Student: The target is ribosomal RNA large subunit methyltransferase H from Bacteroidota. Its site combines hydrophobic helix surfaces, polar side chains and neighboring loops.

Target sequence: MNIRLVCVGKTSAAYLQAGIALYAERLRRYSKFSLVELETPGAWSRLPPGELLRREGELLLKHSPRGEFVYRFDERGQSITSPGLARLIENHGLRGESSLAFLIGGAYGFSEEVKAECPHSLSLSQLTFNHQMVRLIAIEQIYRAFTIIRGEPYHHG

Starting minibinder: NKKEEIREILEKIAKLLSNEEFTNEERFMDIAILILFALAGAAAEEGNEELAEEIEEKLKEVEKYYESGERDPMNKLLLAIIDALLEFAR

Co-folded model of the target and the binder:
């Protein structure tokens, strides 16, 4: 099963890049994993929040291929534990699904269009960290889910 | 400003540690430890490898307290780690 983590914009902090690369490499041992950092025009940094959200939403939906099951990571989404995420991923694999995507929005979250088109949302925790930190958290939690699925020592719970 | 961003992250973790509802949540502790490891890496990248090694050793001890359920020494150690990184980020 293919796993895609789809983000708006490149990760800019070096310490986040290093951590994300580490967990991406570990994840590729379990699945075909892709981190997709969607390129955004530099001019978007000057847009009002509402227009930025709309443009980010169009970009996310353009890169959401048909037939892929999609979850949004959203602080207001359905709360899920680490074992819960593991079961979710395992169940999609047992149903024979070929691809699963997780979306991370920009600094202002997701547009209403994205919420309507991708209605399944998950909350990894009550987090108020910036949207790039969420990338490191998400990739580590997906890796943790695979260690739980495989019964490997990593998760303490 | 990189140092200001780091300081805001650290202050947020410290504030959340004072809220028992969040510190009892398994996922929060995993996330806090992950972020503190990443920030120790930032110290190493700026040439303070001695601080980074000290913090990483303390985080391994935090994980032991977390597994054993010893919340008070875990929280004290986490706050000490945060204070050390705040001094670095000044």
């Amino acid at each position: 099963m293919n796993i895609r983590l789809v983000c708006v914009g490149k990760t800019s902090a070096a310490y986040l890049q290093a951590g994300i690369a580490l967990y991406a490499e570990r994840l590729r041992r379990y699945s075909k994993f892709s981190l997709v950092e969607l390129e955004t025009p530099g001019a978007w940094s000057r847009l009002p929040p509402g227009e930025l959200l709309r443009r980010e939403g169009e970009l996310l939906l353009k890169h959401s291929p048909r037939g892929e099951f999609v979850y949004r990571f959203d602080e207001r989404g359905q709360s899920i534990t680490s074992p819960g995420l593991a079961r979710l991923i395992e169940n999609h694999g047992l149903r024979g699904e070929s691809s699963l995507a997780f979306l991370i929005g920009g600094a202002y979250g997701f547009s209403e269009e994205v919420k309507a088109e991708c209605p399944h949302s998950l909350s990894l925790s009550q987090l108020t960290f910036n949207h790039q930190m969420v990338r490191l958290i998400a990739i580590e939690q997906i890796y943790r889910a695979f260690t739980i699925i495989r019964g490997e020592p990593y998760h303490h719970g | 400003n990189k140092k200001e961003e780091i300081r805001e992250i650290l202050e947020k973790i410290a504030k959340l540690l004072s809220n028992e509802e969040f510190t009892n949540e398994e996922r929060f502790m995993d996330i806090a430890i992950l972020i503190l490891f990443a920030l120790a890496g930032a110290a190493a990248e700026e040439g303070n490898e001695e601080l980074a090694e000290e913090i990483e050793e303390k985080l391994k001890e935090v994980e032991k307290y977390y597994e054993s359920g010893e919340r008070d020494p875990m929280n004290k150690l986490l706050l000490a780690i945060i204070d050390a990184l705040l001094e670095f980020a000044r």

How do they meet?

Tutor: All structures and binding effects here are computed, not measured. The binder's third helix supplies most contacts: Ile31, Leu34, Ile35 and Leu39 cover a target surface including Tyr15, Tyr23, Phe129, Met133 and Ile137. Binder Arg27 hydrogen-bonds to target loops, and binder Asp30 pairs with target Arg144. Each variant is compared with the template, the best design so far.

Student: What does I9K+K12L do?

Tutor: It gives a large predicted loss. In the template's first helix, Ile9 touches target Met133 and Lys12 hydrogen-bonds to target Thr128. The variant cannot be placed reliably, but charging a hydrophobic contact and removing a hydrogen-bond donor could both hurt.

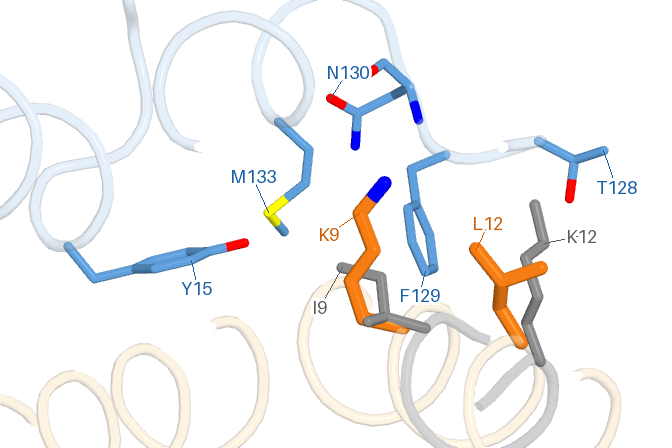
I9K+K12L is overlaid on the template's pose, with old side chains gray, new ones orange, and target residues, including Thr128 and Met133, blue. In every panel, a dashed line is a polar contact in that particular model; a bond that most other predictions lack is treated as absent in the text.

Student: And E25N+G41L?

Tutor: A large predicted gain makes this the template. Binder Gly41 has no stable contact, whereas leucine reaches target Ala18 and Leu22, and binder Phe37 now meets target Leu22 and Tyr23. The binder's loop position 25 hardly participates either way, so added hydrophobic packing is the likelier cause, though neither mutation is tested alone.

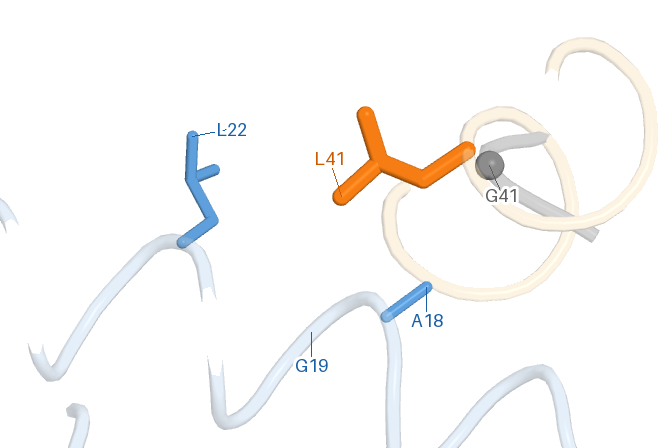
G41L appears beside target Ala18, Gly19 and Leu22, with the old binder overlaid on the new pose.

Student: How does L34F+L39P fare?

Tutor: The predicted loss is large, leaving no dependable arrangement. Template Leu34 nestles among target Tyr23, Leu136, Ile137 and Glu140, where phenylalanine may be too bulky. Proline replaces a leucine resting on target Tyr15 and could disrupt the third helix.

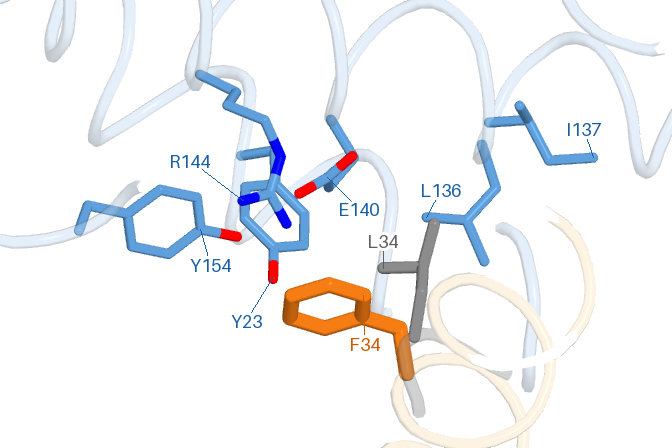
L34F is shown among target Tyr23, Leu136, Ile137 and Glu140.

Student: What about I35M+F37V?

Tutor: Again a large predicted loss, with the new contacts uncertain. The template's Ile35 meets target Met133, and its Phe37 covers target Leu22 and Tyr23. Valine may fall short, while flexible methionine may fit less snugly.

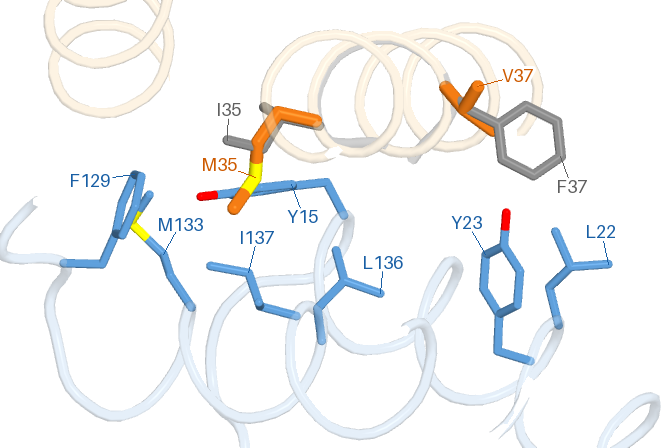
I35M+F37V is shown with target Leu22, Tyr23 and Met133.

Student: What happens with L41N+E45I?

Tutor: It brings a predicted loss. Binder Asn41 only grazes target Ala18 and Gly19, giving up leucine's hydrophobic packing. Binder position 45 only brushes target Ala18 either way, so isoleucine apparently offers little compensation.

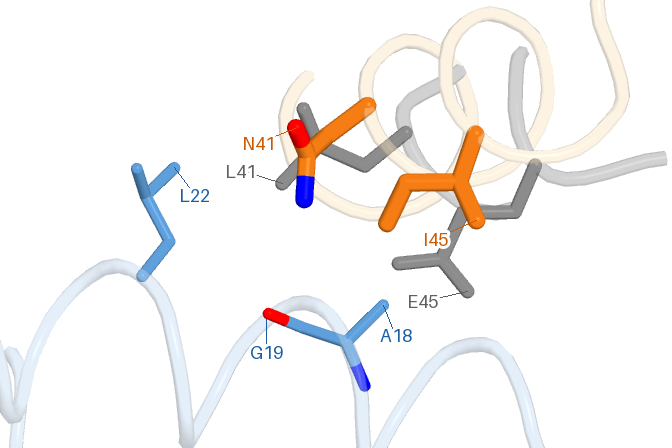
L41N+E45I appears beside target Ala18, Gly19 and Leu22.

Student: And R27W+A38I?

Tutor: A large loss is predicted. Tryptophan still touches target Leu124 but lacks arginine's hydrogen bonds to target Gln141 and the Ile80 and Leu124 backbones. Binder Ile38 reaches beyond target Tyr15 to Gly19 and Leu136, yet that extra packing may crowd the interface or simply fail to replace the bonds.

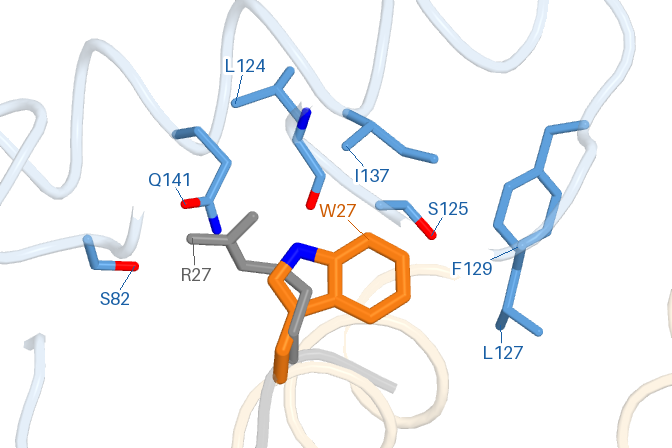
R27W is shown with target Ser82, Leu124 and Gln141.

Student: What comes of R27Q+I31D?

Tutor: Another large predicted loss. The shorter binder Gln27 loses the same hydrogen bonds. Binder Ile31 lies against target Phe129 and Ile137; aspartate there gains a hydrogen bond to target Ser125 but brings negative charge near target Glu140, probably causing repulsion.

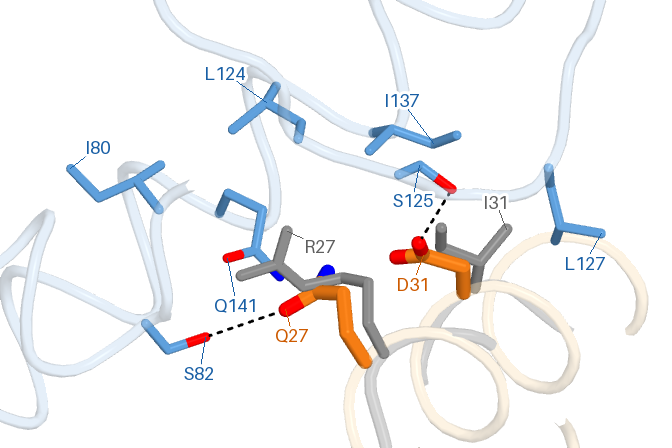
R27Q+I31D appears with target Leu124, Ser125, Ile137 and Gln141.

Student: How about I33M+E45Q?

Tutor: This is a predicted gain and becomes the template. Binder position 33 has no lasting target contact before or after, and Gln45 merely skims target Ala14 and Ala18. Target Phe129 trades binder Ile31 for Lys12, Ile13 and Ile35, but the mutated residues' own contacts don't explain the gain.

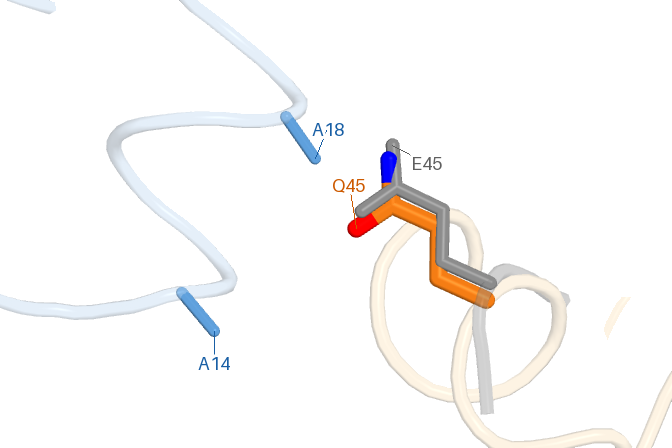
E45Q is shown beside target Ala14 and Ala18.

Student: What does F22Y+L34T do?

Tutor: Predicted binding is about unchanged, so the template stays. In the binder's second helix, Tyr22 keeps phenylalanine's contact with target Leu127. Binder Thr34 retains leucine's contacts with target Tyr23, Leu136 and Glu140, suggesting that this partly polar spot tolerates a smaller side chain.

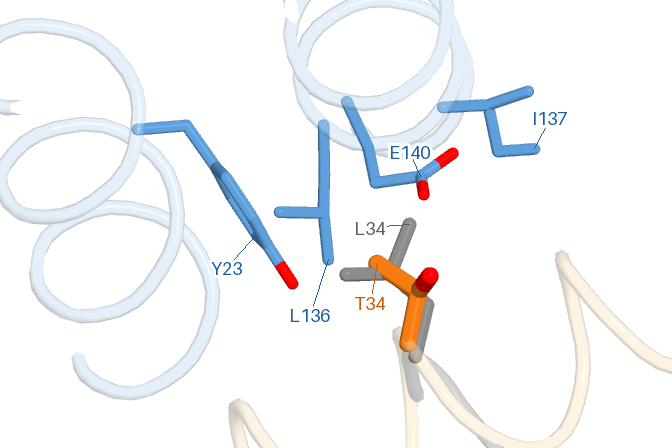
L34T appears among target Tyr23, Leu136, Ile137 and Glu140.

Student: And E5K+L39A?

Tutor: The pair produces a large predicted loss. Binder Lys5 drops glutamate's hydrogen bond to target Asn130, and binder Ala39 scarcely reaches target Tyr15, which leucine covers. Either the missing acceptor or the reduced packing could be responsible.

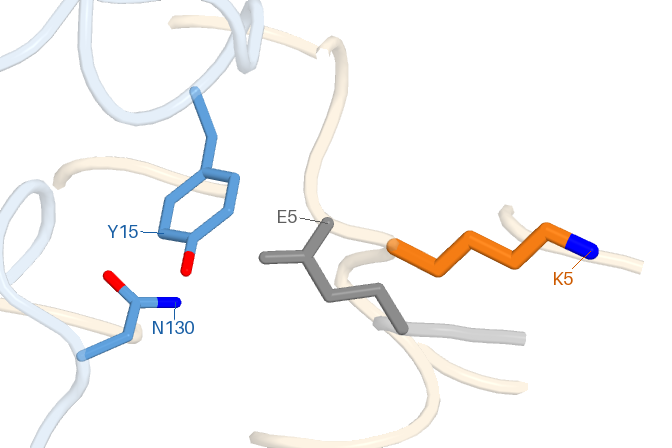
E5K is shown with target Tyr15 and Asn130.

Student: Where does L34V+L41H land?

Tutor: At a large predicted loss, although both positions keep their target neighbors. Packing around target Phe129 shifts, but it does so in the neutral Thr34 variant too, so contacts don't settle this. Since valine resembles threonine in shape, the likelier suspect is polar histidine against target Ala18 and Leu22.

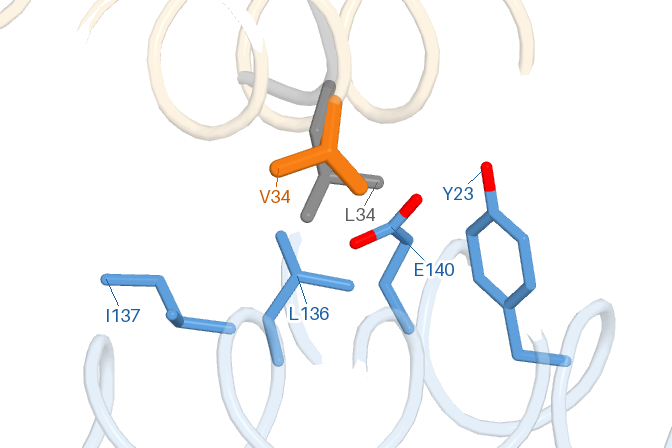
L34V appears among target Tyr23, Leu136, Ile137 and Glu140.

Student: What about I35L+L41F?

Tutor: It shows a large predicted loss. Binder Leu35 loses isoleucine's close fit against target Phe129 and Met133, while binder Phe41 still meets target Ala18 and Leu22. The hydrogen bond to target Asn130 also disappears. Both mutations preserve hydrophobicity, so shape probably matters.

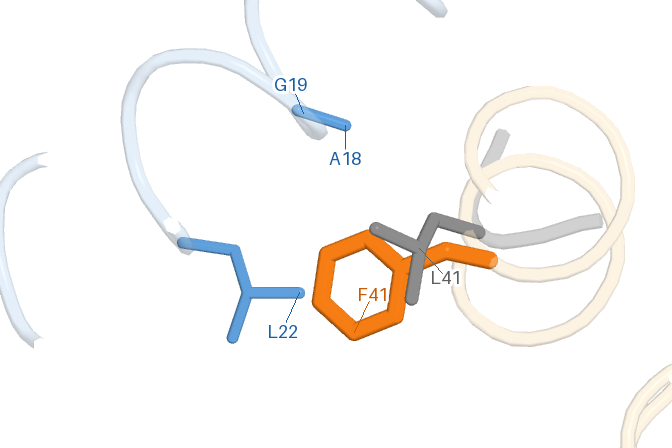
L41F is shown beside target Ala18, Gly19 and Leu22.

Student: How does L39I+Y66F compare?

Tutor: The prediction is essentially level, and neither mutation is kept. Binder Ile39 still rests on target Tyr15, and Phe66, in the binder's fourth helix, still meets target His156. The changed branching and missing hydroxyl seem tolerated.

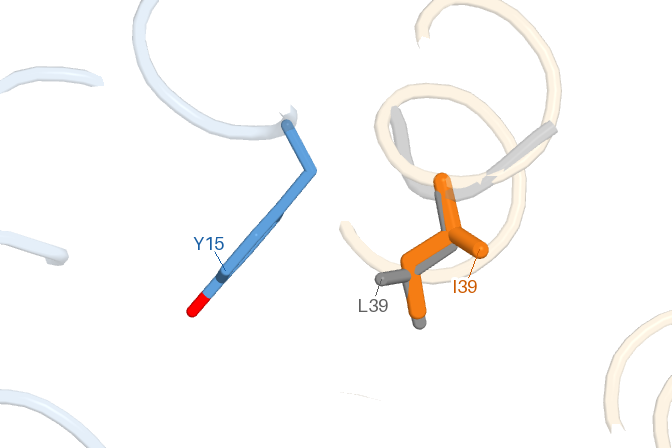
L39I appears beside target Tyr15.

Student: And R27S+E63I?

Tutor: That is a large predicted loss. Serine appears too short for arginine's hydrogen bonds, and binder Asp30 also loses its salt bridge to target Arg144. Binder position 63 gives up only a glancing contact with target Tyr154, so suspicion falls mainly on removing arginine.

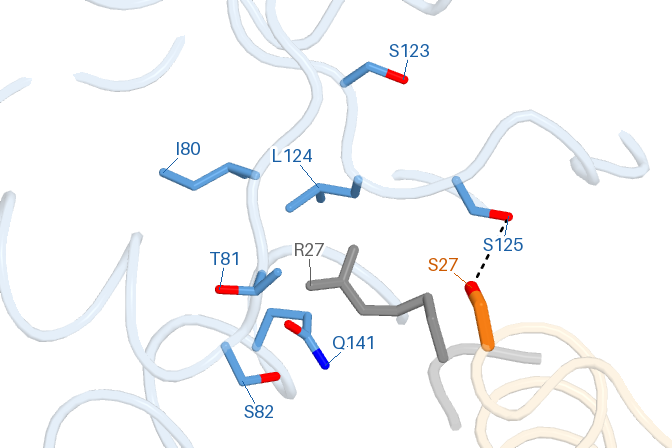
R27S is shown with target Ile80, Leu124, Ser125 and Gln141.

Student: What follows from D30Q+A38Y?

Tutor: A large predicted loss, with no trustworthy placement. Template Asp30 pairs with target Arg144 and hydrogen-bonds to target His156, and neutral glutamine cannot form that salt bridge. Template Ala38 sits against target Tyr15, where tyrosine may lack room.

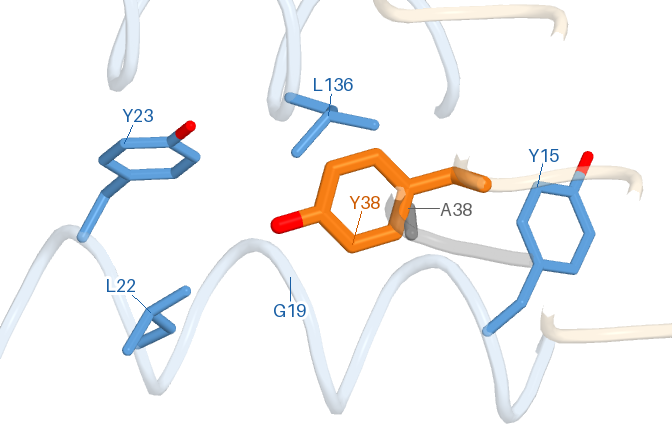
A38Y appears with target Tyr15, Gly19 and Leu136.

Student: How about L34A+F37Y?

Tutor: A loss is predicted. Binder Ala34 keeps target Glu140 but loses Tyr23 and Leu136, while binder Tyr37 keeps target Leu22 but loses Tyr23. Thinner coverage of this hydrophobic patch plausibly explains it.

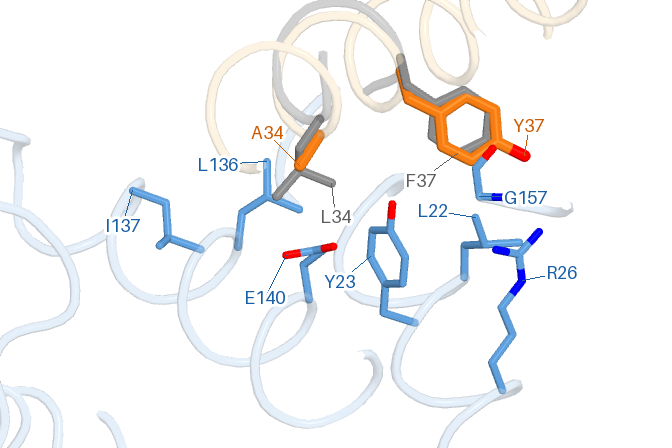
L34A+F37Y is shown with target Leu22, Tyr23, Leu136 and Glu140.

Student: What does F22V+E26N do?

Tutor: It yields a predicted loss. The template's Phe22 touches target Leu127, and its Glu26 touches target His156. Neither replacement holds a contact, probably because both are shorter.

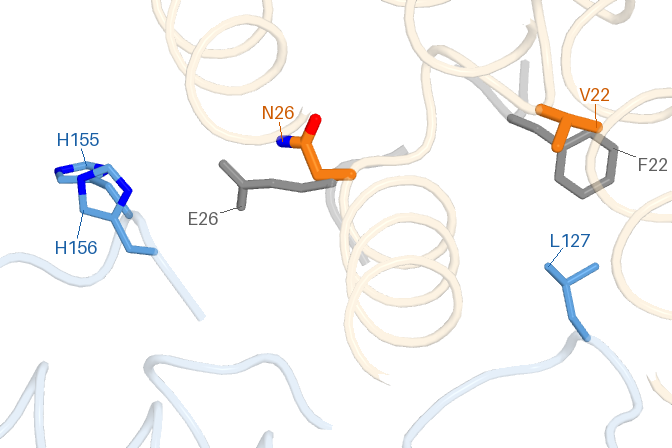
F22V+E26N appears with target Leu127, His155 and His156.

Student: Which design is best overall?

Tutor: The template carrying E25N+G41L+I33M+E45Q, with a confidently modelled interface and a large predicted gain over the start.

Its sequence: NKKEEIREILEKIAKLLSNEEFTNNERFMDIAMLILFALALAAAQEGNEELAEEIEEKLKEVEKYYESGERDPMNKLLLAIIDALLEFAR

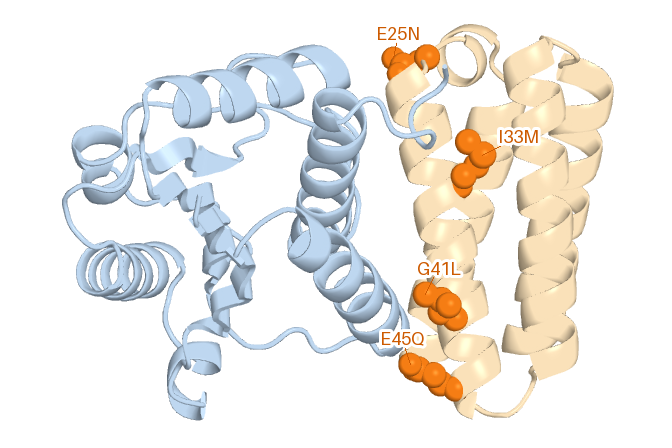
The whole final complex shows the target in pale blue and the binder in pale orange, with side chains that differ from the start as orange spheres.

Student: What does this target want from a binder?

Tutor: The mutations come in pairs, so individual preferences are inferences. The predictions favor a closely fitted hydrophobic face on the binder's third helix: Leu41 against target Ala18 and Leu22, Phe37 against target Leu22 and Tyr23, Ile35 against target Phe129 and Met133, and Ile31 against target Ile137. Facing target Tyr15, they favor a small residue at binder position 38 and leucine or isoleucine at 39. Binder position 34 accepts leucine or threonine, and 22 suits an aromatic ring.

Around that face, they favor specific polar partners: binder Arg27 for the target's loop backbone and Gln141, binder Asp30 for target Arg144, and binder Glu5 and Lys12 for target Asn130 and Thr128. They disfavor binders that replace Arg27, put charge on hydrophobic contacts, shorten side chains out of reach, add proline to the third helix, enlarge position 38, or make position 41 polar or aromatic.